Researcher: The target is a pentatricopeptide repeat-containing protein from Pentapetalae, possibly a single domain: MDFLMLITAYGKQGDFIKAKRVLSYMNRNGYVPSVGSHTALMEAYGRGGQYNKGKAVFRRMQTSGPEPSALTYQVILKISVEGNKFKEADAVFEDLIKDEKSPLKPDQNMFHMMIYMHRKAGNYEKARKFFLLNG

The starting nanobody, numbered sequentially along the chain: QVQLQESGGGLVQAGGSLRLSCAASGRTDSINLMAWFRQTPGKEREFVAAIGTSNDDPLYADSVKGRLTISRGNAKNTVSLQMNVLKPDDTAVYYCAAFGTDGGINSLYWGQGTQVTVSS

Predicted structure:
């Protein structure tokens, strides 16, 4: 257990300034940030109302690494749904489905988030489709 | 391959002071940061403070700012934690930690811990 605990705590509070400061502190002292550290920063941005910055972290992970984990996808979906970023949440879910070679598949929490989101948006047919796909 | 030895713990009354020290020995060339964490029974370890081994760049947890000061000691790979205006809530086992990176691989070492007890 290392500085990830601290970034995670700030992430849960939405304090993206302090989360970013800890991650920068790690880097300048020679510590390579993990998938978990980047994911915690994403959560901090999302909870702090900085959804575009959280999305930018996610996209950088997809293109330059470290590779997004299952938890990373749960976080980006969660903050997108909570922020009413419906098109962005749909796009993230489609990325998971389209990558047939990835070991990452949507889990029940992700399906539940998509069902909730589409019911909230009034897209009841789409919510039903996600419910049926989940089984 | 890195050993950490804490010292300076003990019993102190609220409002009092203690100074903790930690020395790293063994294969210390790759150590980049030293830090203090603390733990009360039934809770996870909590970050207190960190400082770079080659720079004077401390980082503090919000709960301790203004009361606790981390500094590098005179000896190589030695840090201390000056603890002032102590409160009963500061009662915990204080652990020294050393963070290193060698060949791109992160390492984390822990001391045995030293008990700090603050009585009211």
């Amino acid at each position: 257990m290392d500085f990830l605990m601290l970034i995670t705590a700030y992430g849960k509070q939405g304090d993206f300034i302090k989360a970013k400061r800890v991650l920068s502190y790690m880097n300048r002292n020679g510590y390579v940030p993990s998938v978990g550290s980047h994911t915690a920063l994403m959560e901090a941005y999302g909870r702090g109302g900085q959804y575009n910055k959280g999305k930018a972290v996610f996209r950088r992970m997809q293109t330059s690494g470290p590779e997004p984990s299952a938890l990373t996808y749960q976080v980006i979906l969660k903050i997108s749904v909570e922020g009413n970023k419906f098109k962005e949440a749909d796009a993230v879910f489609e990325d998971l489905i389209k990558d047939e070679k990835s070991p990452l598949k949507p889990d029940q929490n992700m399906f539940h988030m998509m069902i909730y989101m589409h019911r909230k948006a009034g897209n009841y047919e789409k919510a039903r489709k996600f419910f049926l796909l989940n089984g | 391959q890195v050993q950490l030895q804490e010292s300076g713990g003990g019993l102190v009354q609220a409002g009092g002071s203690l100074r903790l020290s930690c020395a790293a020995s063994g294969r210390t060339d790759s150590i980049n940061l030293m830090a203090w964490f603390r733990q009360t029974p039934g809770k996870e370890r909590e970050f207190v403070a960190a400082i770079g081994t080659s720079n004077d760049d401390p980082l503090y947890a919000d709960s301790v700012k203004g009361r606790l000061t981390i500094s590098r000691g005179n000896a190589k790979n030695t840090v201390s934690l000056q603890m002032n205006v102590l409160k009963p809530d500061d009662t915990a086992v204080y652990y020294c930690a050393a963070f290193g990176t060698d060949g791109g691989i992160n390492s984390l070492y822990w001391g045995q811990g030293t008990q700090v007890t603050v009585s009211s």

Modeller: Every structure and outcome here is a computational prediction, not an assay result.

Researcher: The nanobody's L33 in CDR1 rests against target F3, Y25 and N29, and its F99 in CDR3 against target D2, F3 and Y31. What does L33->V/F99->D do to binding?

Modeller: Predicted binding weakens sharply, and no reliable pose emerges. Trading a ring for a carboxylate beside the target's acidic D2 is plausibly costly, though the shorter valine may contribute. The starting design remains the reference.

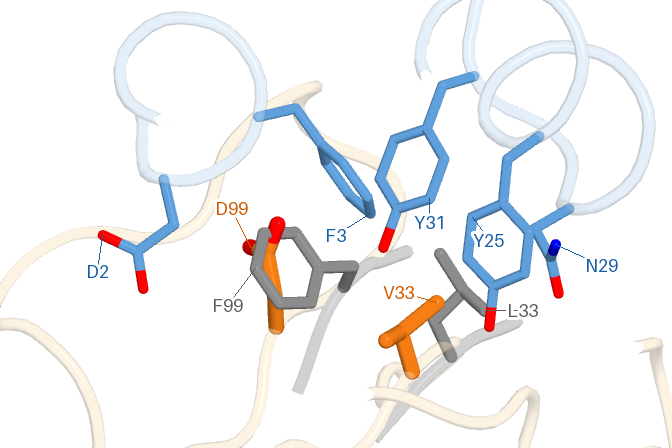
L33->V/F99->D near target D2, F3, Y25, N29 and Y31, with old side chains gray, new ones orange and target residues blue. Dashes in these pictures mark polar contacts in a single prediction; only those that persist from model to model count as bonds in the text.

Researcher: Up, down or flat: how does L33->F alone, beside target F3 and Y25, affect binding?

Modeller: Down, in the prediction, with the pose uncertain. Phenylalanine keeps the hydrophobic character, so its bulk or flat shape is the likely problem.

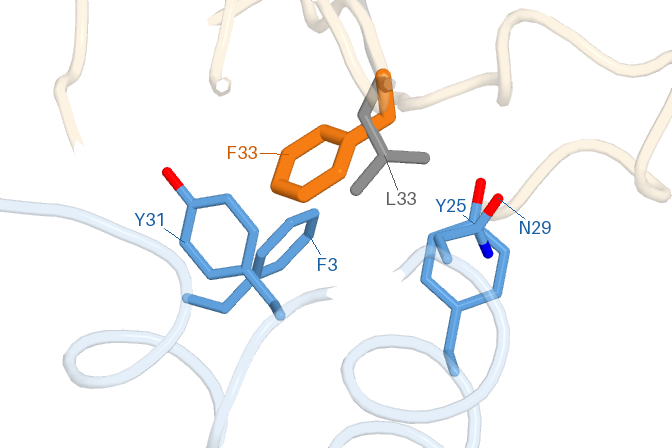
L33->F laid onto the reference pose, with target F3, Y25, N29 and Y31.

Researcher: In CDR3, G100 grazes target Y31 and N106 lies against it. Does G100->V/N106->D give better affinity than the reference?

Modeller: No, far poorer predicted affinity, without a dependable pose. A new charge against that ring may be unfavorable, but the mutations aren't separated.

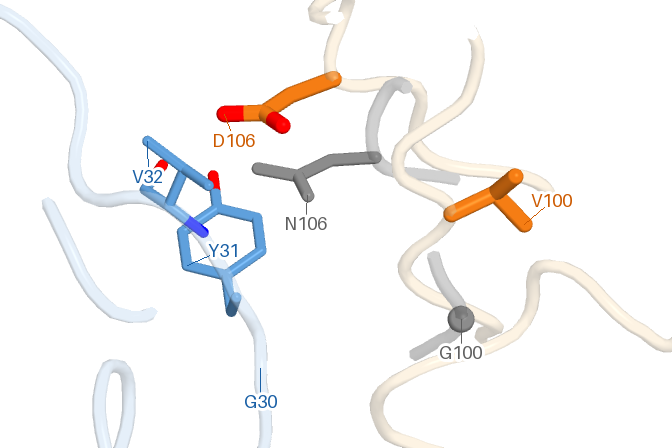
G100->V/N106->D with target G30, Y31 and V32.

Researcher: What does L33->Y/G100->Y do, at two nanobody positions bordering the target's aromatic residues?

Modeller: It greatly weakens modelled binding and leaves the placement unclear. Two added rings may crowd the interface, consistent with the phenylalanine mutant.

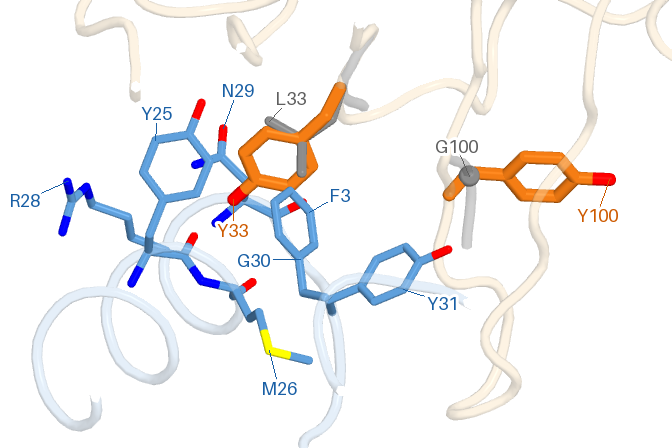
L33->Y/G100->Y laid onto the reference pose, with target F3, Y25, N29 and Y31.

Researcher: F99->M/N106->V replaces two nanobody residues touching target Y31. Up, down or flat?

Modeller: Far down, as computed, with no settled pose. Both replacements are hydrophobic, so ring shape at 99 or polarity at 106 may matter.

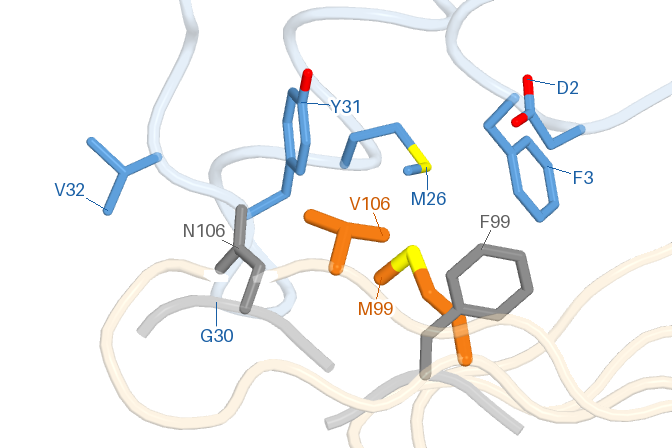
F99->M/N106->V with target D2, F3, Y31 and V32.

Researcher: L108 in CDR3 leans on target M1 and D2. Does L108->S improve affinity?

Modeller: Yes, predicted affinity is better. S108 hydrogen-bonds to the backbone of target M1, and the nanobody's L33 gains contact with target Y31. A small hydroxyl probably suits this polar chain end better than leucine does. This mutant becomes the reference.

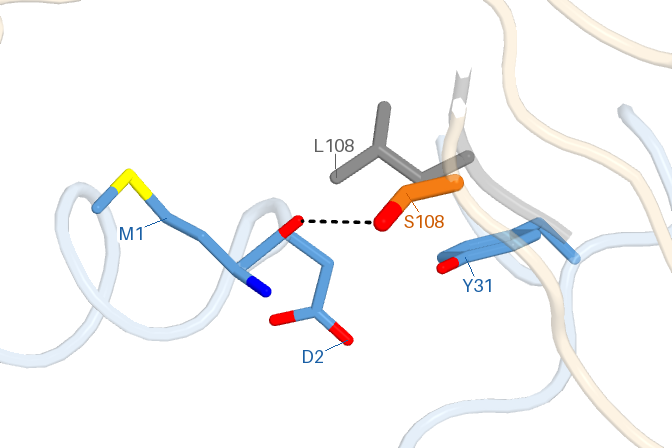
L108->S with target M1, D2 and Y31.

Researcher: Our L33 now touches target F3, Y25, N29 and Y31, while our G100 still skims Y31. What does L33->I/G100->D do?

Modeller: Expected binding weakens greatly, and the pose is unresolved. Isoleucine is a conservative swap, so I suspect the charge near the target's ring.

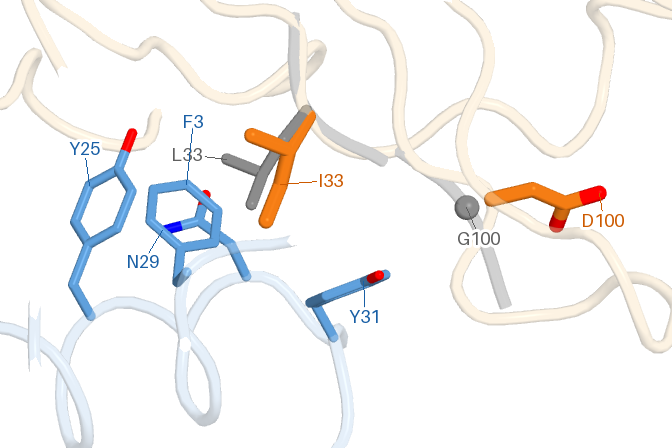
L33->I/G100->D laid onto the reference pose, with target F3, Y25, N29 and Y31.

Researcher: In CDR2, A50 meets target F3 and Y25, and I51 brushes Y25. Up, down or flat for A50->V/I51->L?

Modeller: Flat, by prediction. Both positions keep their contacts. The nanobody's N32 and G52 gain hydrogen bonds to target N29 and Y25 respectively, while its D57 loses packing with Y25 and a hydrogen bond to N29. These shifts may cancel, and the reference stays.

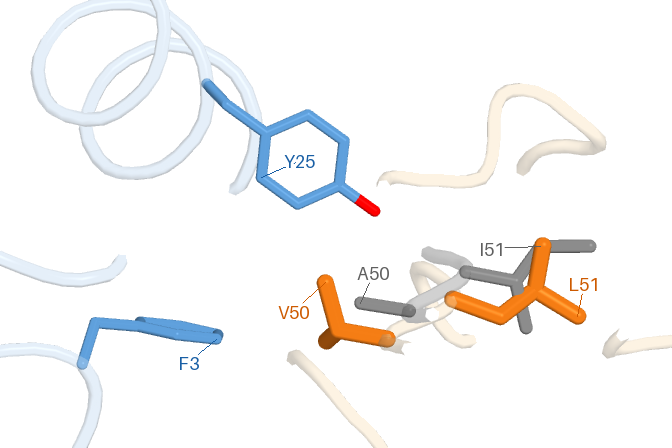
A50->V/I51->L with target F3 and Y25.

Researcher: N55 in CDR2 is now only just touching target N29. Our N106 contacts target Y31 and hydrogen-bonds to V32's backbone. Does N55->D/N106->K improve affinity?

Modeller: No, computed affinity is much poorer, with no trustworthy pose. Either new charge could be responsible, as could lysine's length.

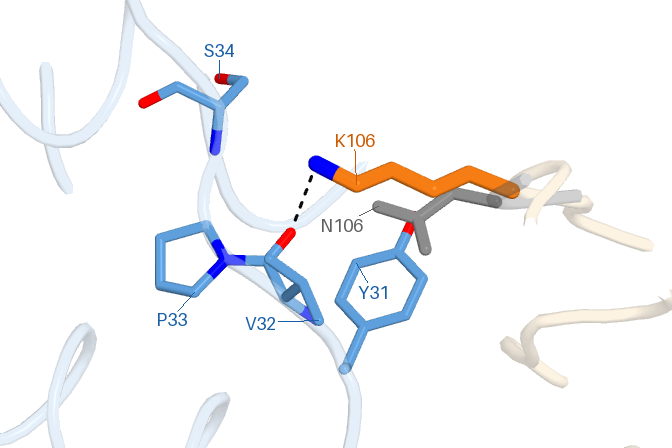
N106->K with target Y31, V32, P33 and S34.

Researcher: D57 in CDR2 lies against target Y25, hydrogen-bonds to it and N29, and forms a salt bridge with R28. What does D57->G do together with N106->L, beside target Y31?

Modeller: Predicted binding falls steeply, and the arrangement is uncertain. Glycine cannot make the salt bridge and leucine has no polar group, so both may cost something.

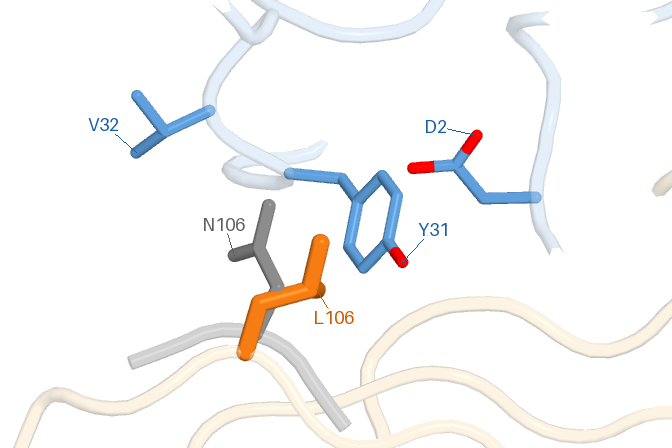
N106->L laid onto the reference pose, with target D2, Y31 and V32.

Researcher: N32 in CDR1 lightly touches target N29 and G30, and our S108 bonds to target M1. Up, down or flat for N32->Y/S108->A?

Modeller: Well down in the model, without a credible pose. Alanine removes the hydroxyl, and tyrosine may be too large beside the target's loop.

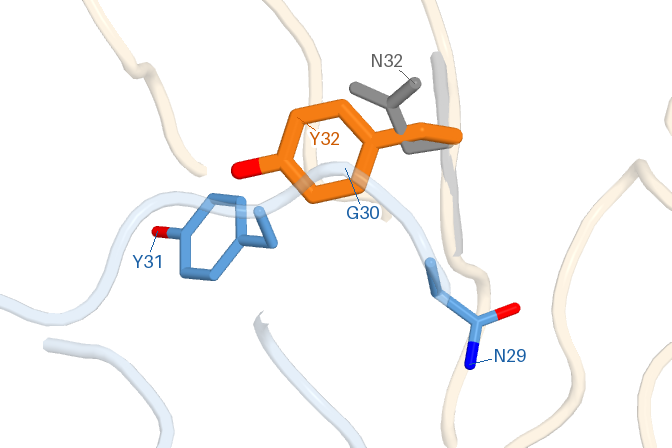
N32->Y laid onto the reference pose, with target N29, G30 and Y31.

Researcher: Does L33->I/N106->S, changing two nanobody residues that touch target Y31, improve affinity?

Modeller: Yes, predicted affinity improves. I33 keeps target F3, Y25 and N29, while S106 keeps Y31 and the bond to V32's backbone. Our N32 gains a hydrogen bond to target N29's backbone and our S107 one to Y31, though our A50 leaves F3. A compact serine may let the loops settle closer, but neither mutation is isolated. Isoleucine's acceptability here also points to aspartate as the trouble in L33->I/G100->D. This is the new reference.

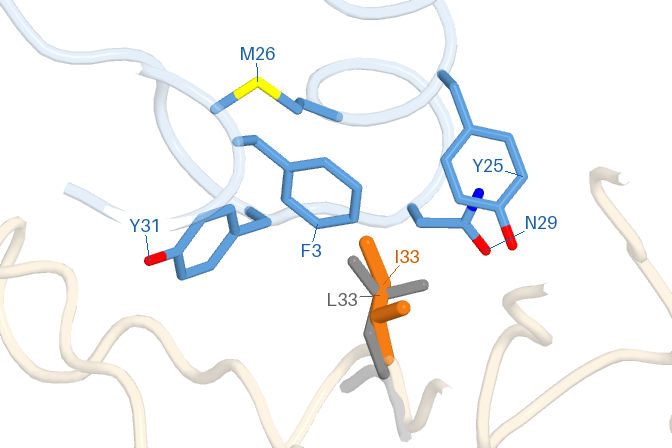
L33->I with target F3, Y25, M26, N29 and Y31.

Researcher: In CDR3, G100 is marginally in contact with target Y31, and D102 has no lasting target contact. What does G100->V/D102->Y do?

Modeller: It strengthens predicted binding and becomes the reference. The contacts don't explain why: V100 still only grazes target Y31, Y102 finds no steady partner, and our S107 loses its bond to Y31. Since valine is acceptable here, N106->D looks the likelier liability in its earlier pairing.

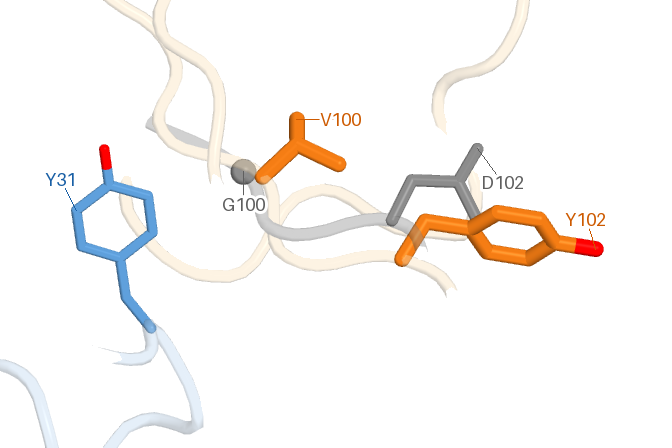
G100->V/D102->Y with target Y31.

Researcher: Our N32 now hydrogen-bonds to the backbones of target N29 and G30 and nestles against G30 and Y31. Up, down or flat for N32->Y alone?

Modeller: Sharply down, as modelled, with no convincing pose. Tyrosine is enough to cause the drop, probably because its ring cannot reproduce the small amide's close backbone bonds.

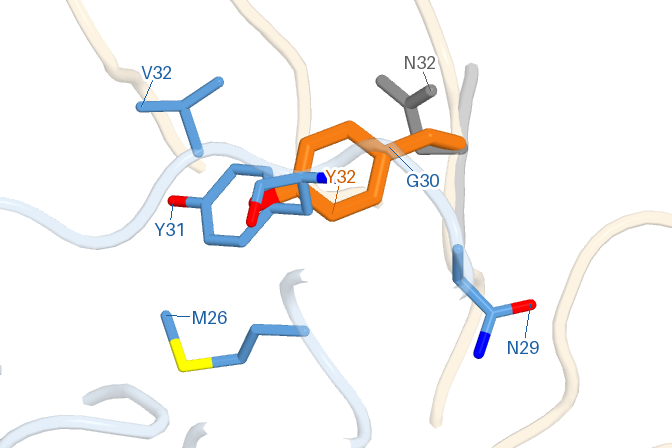
N32->Y laid onto the reference pose, with target N29, G30, Y31 and V32.

Researcher: Our D57 pairs with target R28, and our S106 bonds to target V32. Does D57->R/S106->D improve affinity?

Modeller: No, expected affinity is far poorer and the pose doubtful. Arginine would face the target's positive R28, and aspartate cannot donate a side-chain hydrogen bond as serine can. Either could matter.

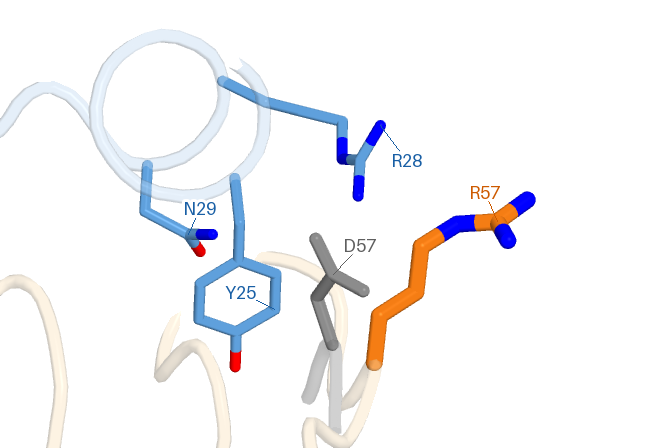
D57->R with target Y25, R28 and N29.

Researcher: In this reference, I33 touches target F3, Y25, N29 and Y31, and F99 touches target D2, F3 and Y31. What does I33->E/F99->Y do?

Modeller: It severely weakens computed binding, leaving no clear pose. Burying glutamate among aromatic rings is probably expensive, so this says little about tyrosine alone.

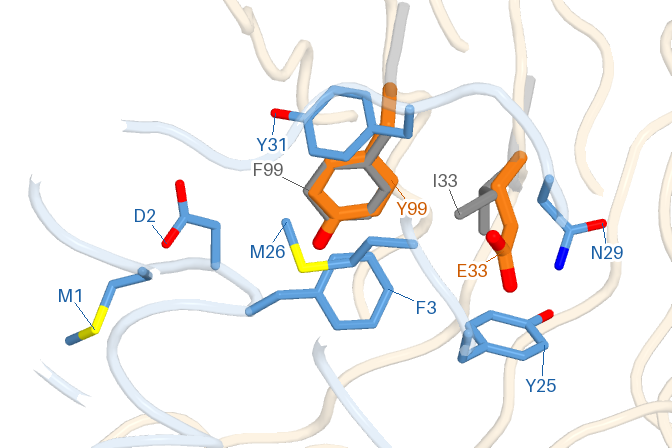
I33->E/F99->Y laid onto the reference pose, with target D2, F3, Y25, N29 and Y31.

Researcher: Up, down or flat for D57->L/S106->R, at the nanobody positions facing target R28 and V32?

Modeller: The prediction is far down, with the placement unreliable. Leucine forfeits the salt bridge, and arginine may be too long for its site.

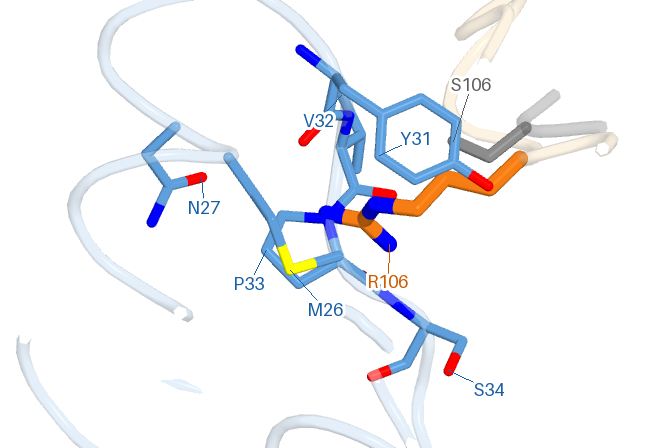
S106->R laid onto the reference pose, with target Y31, V32, P33 and S34.

Researcher: G52 in CDR2 hydrogen-bonds through its backbone to target Y25, and our S106 contacts target Y31 and V32. Does G52->P/S106->K improve affinity?

Modeller: No, predicted affinity is much poorer. K106 keeps the bond to target V32 and touches Y31 and V32. P52 sits against target Y25 and N29 but has no backbone NH to donate. Our I51 also loses its bond to Y25, while our A50 gains one. Our I33 leaves target Y31, our D57 loses its bond to N29, and our L59 and K65 approach target R21, the lysine bringing like charge. Proline may displace CDR2, although K106 could share the blame.

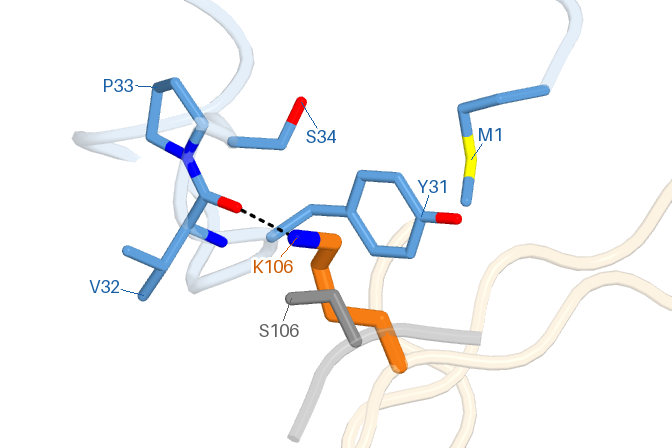
S106->K with target M1, Y31, V32, P33 and S34.

Researcher: Which design is best overall?

Modeller: The one carrying L33->I/G100->V/D102->Y/N106->S/L108->S, predicted to bind far better than the start, with moderate confidence in its interface: QVQLQESGGGLVQAGGSLRLSCAASGRTDSINIMAWFRQTPGKEREFVAAIGTSNDDPLYADSVKGRLTISRGNAKNTVSLQMNVLKPDDTAVYYCAAFVTYGGISSSYWGQGTQVTVSS

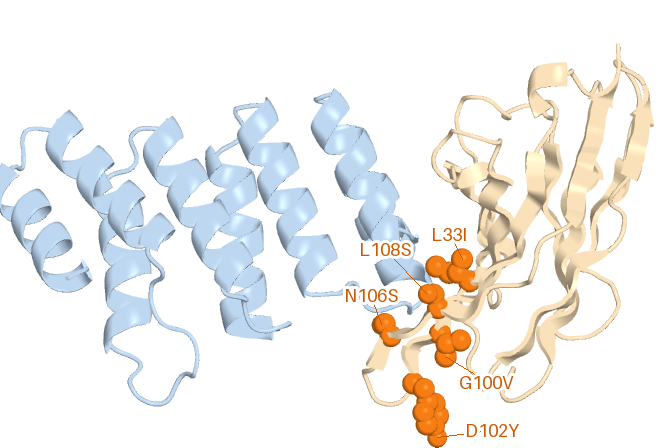
The whole complex, target pale blue and nanobody pale orange, with side chains that differ from the start as orange spheres.

Researcher: What does this target want from a binder?

Modeller: The predictions favor hydrophobic cover for the target's F3, Y25 and Y31, from a medium aliphatic side chain at nanobody position 33 and phenylalanine at 99. Around that, they favor small polar residues that bond to the target's backbone: N32 for its N29 and G30, and S106 and T101 for its V32. Serine also beats leucine at 108.

In CDR2, they favor G52's backbone bond to target Y25 and an acidic D57 opposite target R28. The framework adds D62 against target K18 and F47 against target L6. The V100 and Y102 pair helps for unclear reasons.

The clearest things to avoid are tyrosine at 32 and phenylalanine at 33. Proline at 52, replacing D57 or F99, charge at 33 or 100, and charged or hydrophobic residues at 106 also accompany large predicted losses, but only in paired mutations, so those warnings are less certain.